# Fitting a minibinder to a DinB-like protein

How does a small helical protein cover nonpolar side chains while satisfying the charged and polar groups around them? This site on a DinB-like domain-containing protein from Paenibacillaceae poses that problem: leucines and a tryptophan lie beside carboxylates, histidines and amides, which need new partners when they lose contact with water. All structures and binding effects here come from computational prediction, not from experiment.

Target sequence: MQTALDRLNIWMTEVPVKFGGLSEQEISERPQPHKWSRKEILGHLCDSALNNLQRFVRAQYEEQPNTIIKYDQDQWVRLMNYQELPFEHILSFWVSLNKQIAAVWERTPENQLTNGFLLSEEQTVTLQWLIDDYVDHMEHHLNQIFGTK

Starting binder: LTAEMQEKLKELFGKLVNEYGEENYDEVAEMFEDGVENMSEFSIEALLQAVEDQGADDAQAAELFMAFALLN

The 72-residue binder rests A67, F68 and L71 on a patch formed by target I68, L119, W129 and L130. Binder S40, F42 and S43 face target D133 and D136. Each variant is built on the baseline, the best design so far, and compared with it.

## A50N, E63W and N72L

Compared with the baseline, the binder carrying A50N, E63W and N72L shows a large loss of predicted affinity. Binder N72 originally hydrogen-bonds to target D133, which a leucine side chain cannot do. The variant has no reliable placement, however, and any of its substitutions could be responsible.

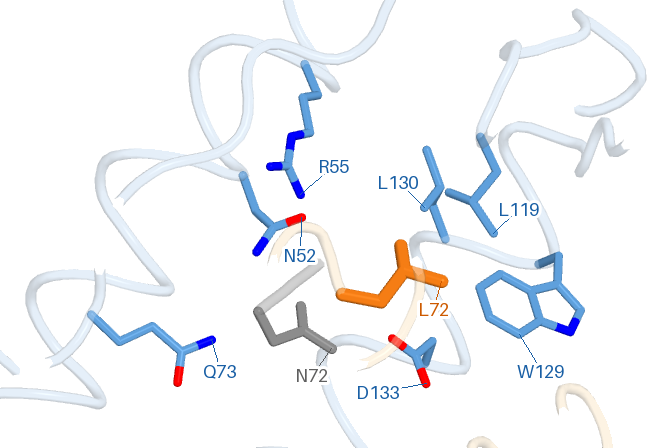
N72L, overlaid on the earlier pose near target N52, R55 and D133, with the old side chain gray, the new one orange and target residues blue. The close-ups each come from a single predicted structure, whose polar contacts are dashed; the text counts only contacts that most of the models share.

## E63H, M66Q and F68M

The E63H, M66Q and F68M variant is computed to lose much affinity. In the baseline, F68 lies against target L119, Q123 and W129, while M66 only grazes target K70. Flexible methionine may replace the ring poorly, but the new complex is too uncertain to tell.

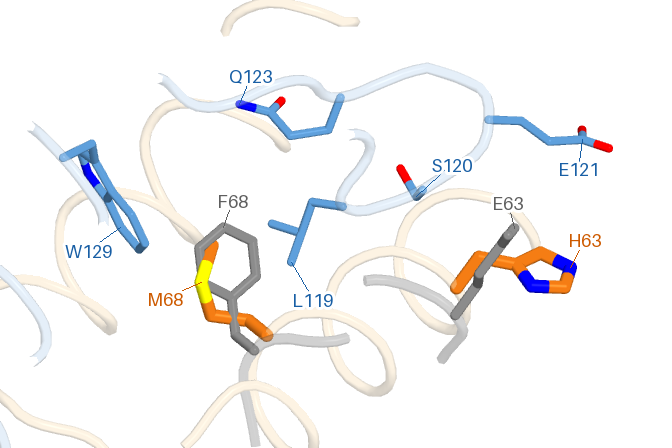
F68M and E63H beside target L119, S120, E121 and W129.

## L64F

With L64F in place, the binder is predicted to fall far below the baseline. Binder L64 sits against target Q123, and this substitution alone leaves no dependable binding arrangement. The space may not accommodate an aromatic ring.

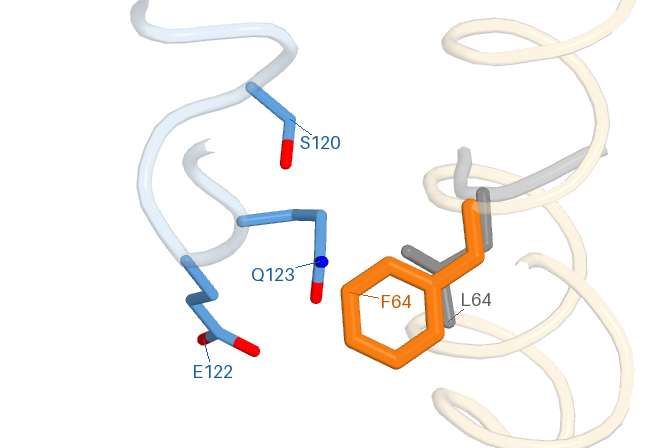
L64F near target S120, E122 and Q123.

## E37G, S40T and L64I

There is reason to expect that E37G, S40T and L64I together make binding much weaker. Glycine removes the carboxylate that pairs with target K35, while the other substitutions put β-branched side chains where the baseline meets target D136 and Q123. No trustworthy complex emerges, and the effects cannot be separated.

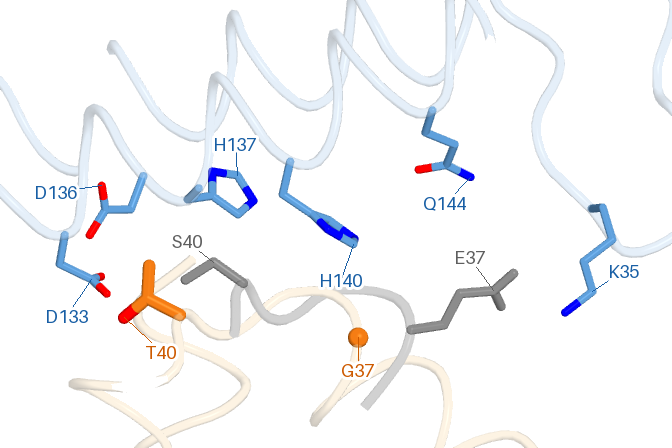
S40T and E37G with target K35, D136 and H140.

## E63H

By the model's reckoning, the E63H variant is a far weaker binder than the baseline. Binder E63 touches target S120 and lies near the like-charged target E121, so removing its charge might seem helpful. Yet the binder no longer docks convincingly, which the contacts do not explain. E63H could therefore suffice to explain the earlier loss alongside M66Q and F68M.

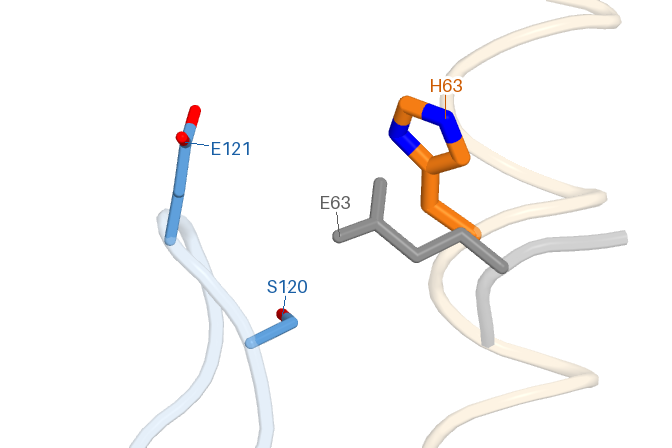
E63H beside target S120 and E121.

## N38V, S40R and N72D

Relative to the baseline, N38V, S40R and N72D bring a large drop in modelled affinity. Binder S40 originally rests against target D136, and N72 bonds to target D133. Arginine may crowd the first site and aspartate may be repelled at the second, though the variant's geometry is unresolved.

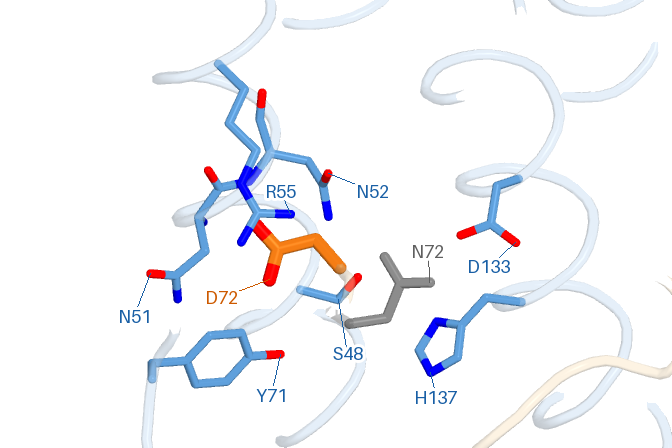
N72D, overlaid on the earlier pose near target Y71, D133 and H137.

## L64N, L70V and N72R

Assessed against the target, L64N, L70V and N72R give a steep predicted loss. The binder has no credible position. Plausibly, asparagine gives up L64's packing against target Q123, or arginine is too long for N72's place beside target D133 and H137.

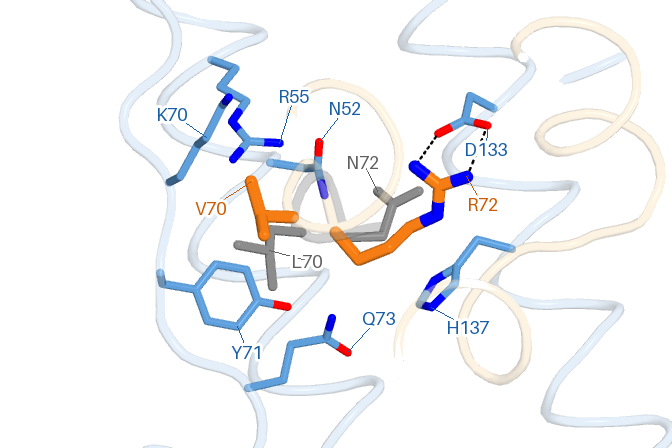
N72R and L70V near target K70, Y71, D133 and H137.

## A50K

With A50K, the binder greatly underperforms the baseline in the model. Binder A50 only brushes target Q123, yet the lysine variant cannot be placed reliably. A light contact need not mean there is room for a long, charged side chain.

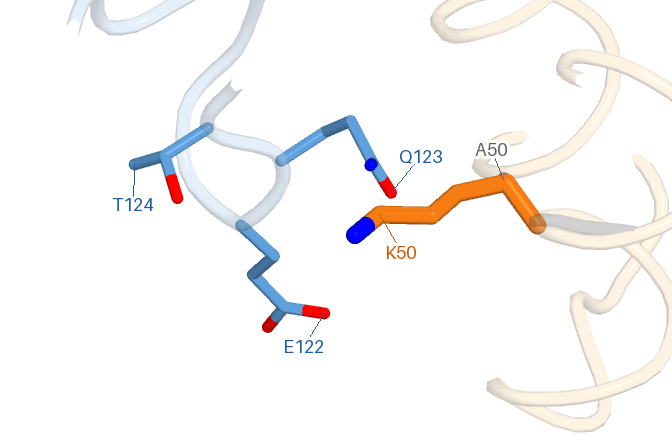
A50K, overlaid on the earlier pose near target E122, Q123 and T124.

## L70Q

L70Q is expected to strengthen binding. Leucine only skims target K70, Y71 and Q73, whereas glutamine settles against target K70, and binder N72 gains a hydrogen bond to target Q73. An amide probably suits this polar edge better than a hydrocarbon. This variant replaces the starting design as the baseline.

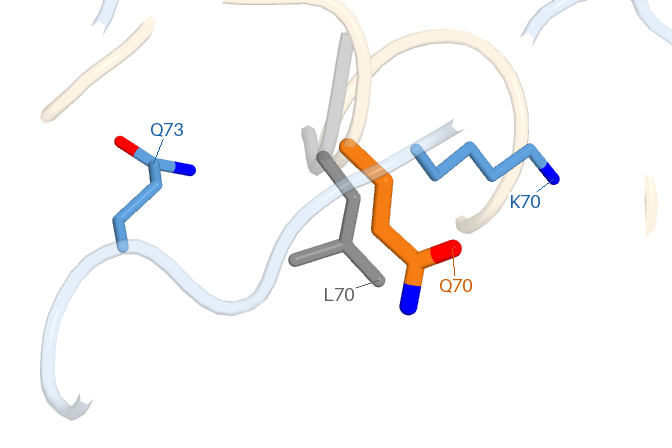
L70Q beside target K70 and Q73.

## Q6F

The model rates the Q6F variant about as good a binder as the baseline. Neither residue at this position in the binder's first helix keeps contact with the target, which fits the neutral result. The substitution is not kept.

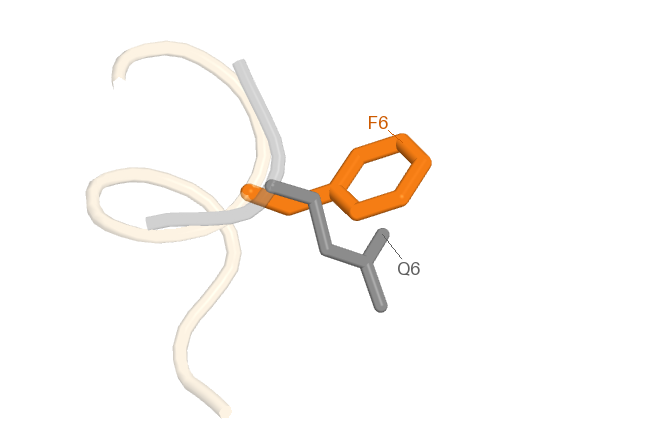
Q6F, with no target residue close enough to draw.

## A50G, Q60Y and A69G

Against the baseline, the binder carrying A50G, Q60Y and A69G shows a large predicted loss of affinity. Binder Y60 gains a hydrogen bond to target S120, and G69's backbone gains one to target Q73. However, binder Q54 loses its bond to target Q123, and N72 its backbone bonds to target S48 and N52. The glycines may also destabilize their helices: new contacts do not guarantee a better design.

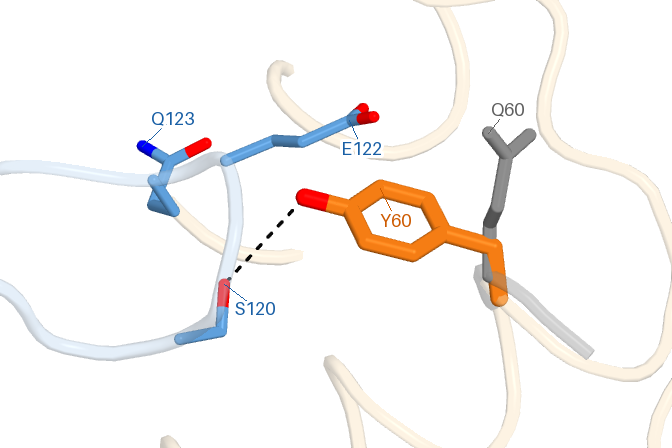
Q60Y with target S120, E122 and Q123.

## F42Y, S43K and Q54Y

For F42Y, S43K and Q54Y, the computed result is a sharp fall in affinity. Baseline F42 covers target W129 and nearby aspartates, S43 lies beside target D133, and Q54 bonds to target E122 and Q123. Each replacement is larger, so crowding is possible, but there is no dependable structure to confirm it.

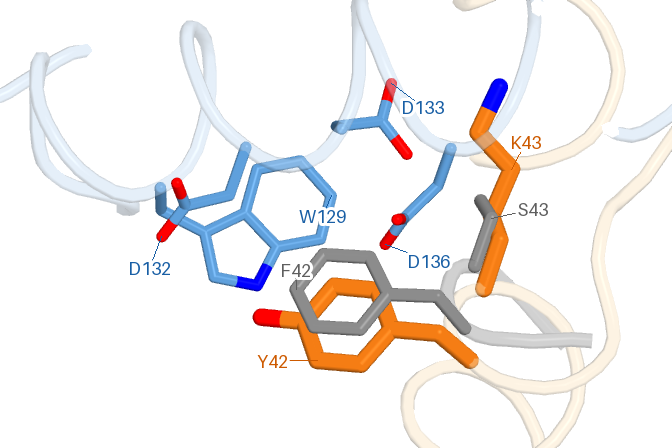
F42Y and S43K near target W129, D132, D133 and D136.

## N38H, Q54K and N72H

With N38H, Q54K and N72H in place, the binder is predicted to underperform the baseline. Binder H38 sits more closely against target W36, Q73 and H141. But K54 loses the hydrogen bond to target Q123, and H72 trades bonds with target S48, N52 and Q73 for one with D133. These losses may outweigh the added packing.

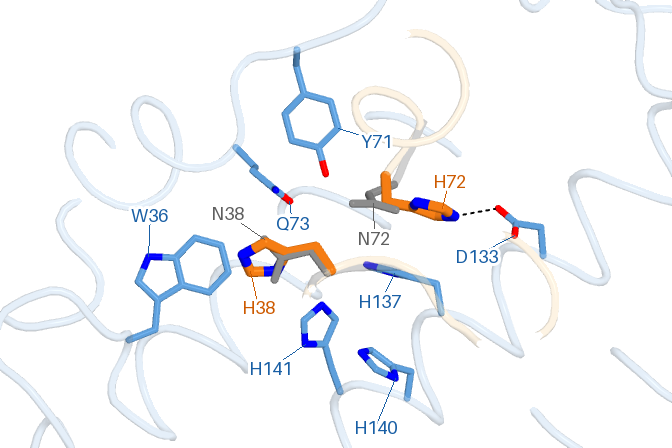
N72H and N38H among target W36, Q73, D133 and H141.

## M39N, Q54F and F68I

M39N, Q54F and F68I can be expected to weaken binding greatly. Phenylalanine cannot reproduce binder Q54's hydrogen bonds, and isoleucine may cover target L119 and W129 less well than F68. Both explanations are tentative because the variant's placement is uncertain.

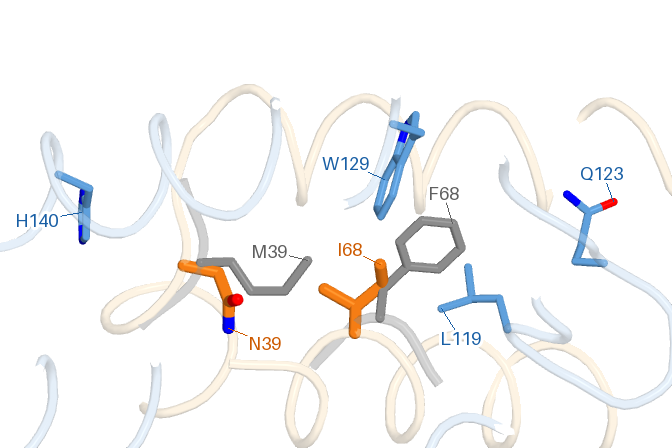
F68I and M39N with target L119, Q123, W129 and H140.

## S43F, L71W and N72Q

By the model's estimate, the S43F, L71W and N72Q variant binds far more weakly than the baseline. Binder L71 nestles among target I68, L119, W129 and L130, a space that tryptophan may overfill. The other substitutions also add bulk, and no convincing complex is found.

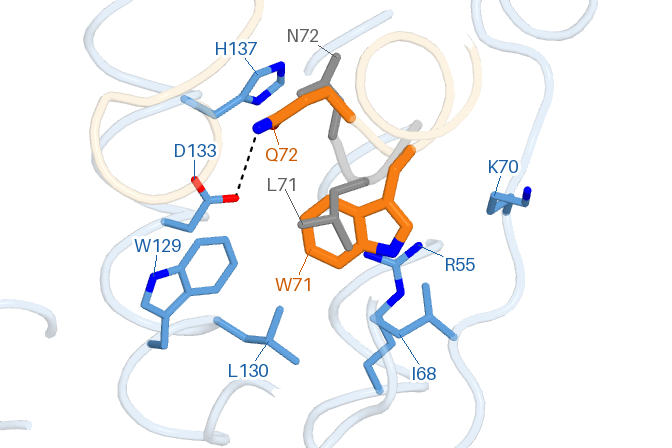
L71W and N72Q near target R55, I68, W129 and L130.

## F42S, F68Q and Q70T

Compared with the baseline, F42S, F68Q and Q70T lower predicted affinity. Binder S42 hydrogen-bonds to target D136, and T70 still rests on target K70. But Q68 only grazes target L119 and W129, and binder positions 42 and 46 stop packing against that tryptophan. Uncovering this nonpolar patch is a likely cost.

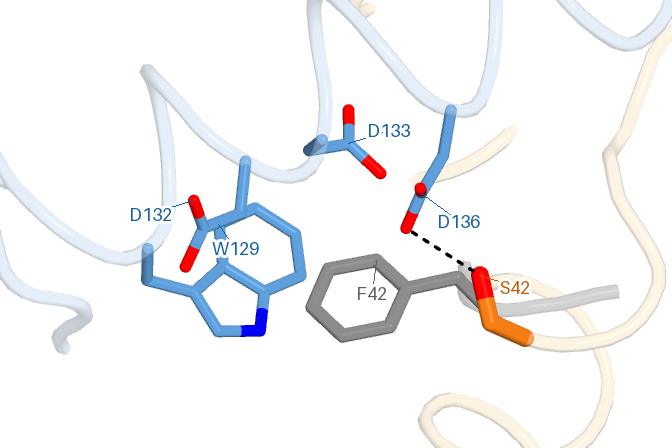
F42S beside target W129, D132, D133 and D136.

## F13L, F32L and F42R

The F13L, F32L and F42R variant gains computed affinity. Binder R42 preserves phenylalanine's packing against target W129, D132, D133 and D136 and adds a salt bridge to D136, despite lying near target R7. Binder S40 and S43 gain hydrogen bonds to target D133, while N72 loses its bond to target Q73 and its backbone bonds to S48 and N52.

Arginine's long stem and charged tip plausibly suit a tryptophan bordered by acids. Still, F13L and F32L, which make no steady target contact, may contribute through the fold. All three substitutions are kept.

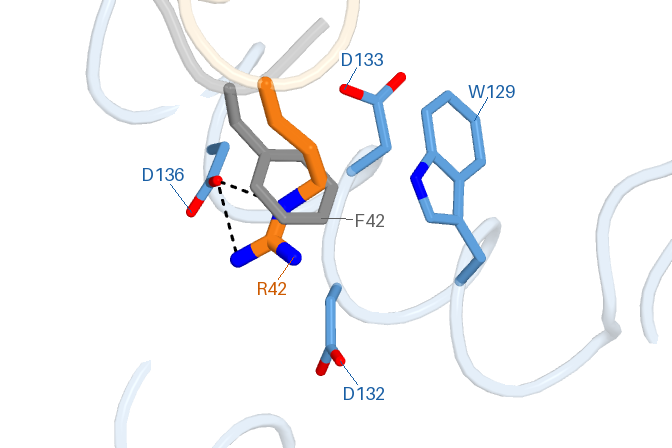
F42R beside target W129, D132, D133 and D136.

## The resulting design

The best design combines F13L, F32L, F42R and L70Q. It is predicted to bind far better than the starting design, with a confidently modelled interface.

Final binder: LTAEMQEKLKELLGKLVNEYGEENYDEVAEMLEDGVENMSERSIEALLQAVEDQGADDAQAAELFMAFAQLN

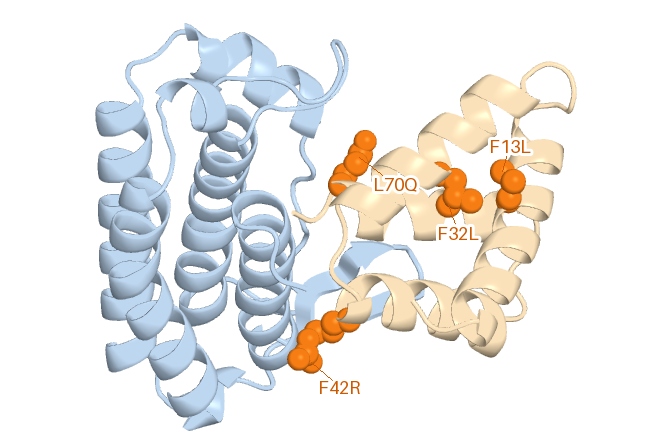
The final complex, with the target pale blue, the binder pale orange and side chains changed from the start as orange spheres.

## What this target wants

The predictions favor nonpolar cover for target L119, W129 and their neighbors: small alanines at binder positions 46 and 67, phenylalanine at 68 and leucine at 71.

Around that patch, they favor polar partners. Binder E37 pairs with target K35 and R42 with target D136, while the small hydroxyl side chains of S40 and S43 meet target D133. Amides serve at binder Q54, Q70 and N72, whose side chain in the final complex bonds to target S48, N52 and D133. Of these choices, only Q70 is tested alone.

Single substitutions argue against lysine at binder position 50, histidine at 63 and phenylalanine at 64. Combined substitutions suggest, less directly, that it is best to avoid helix glycines and to leave Q54, F68, L71 and N72 in place.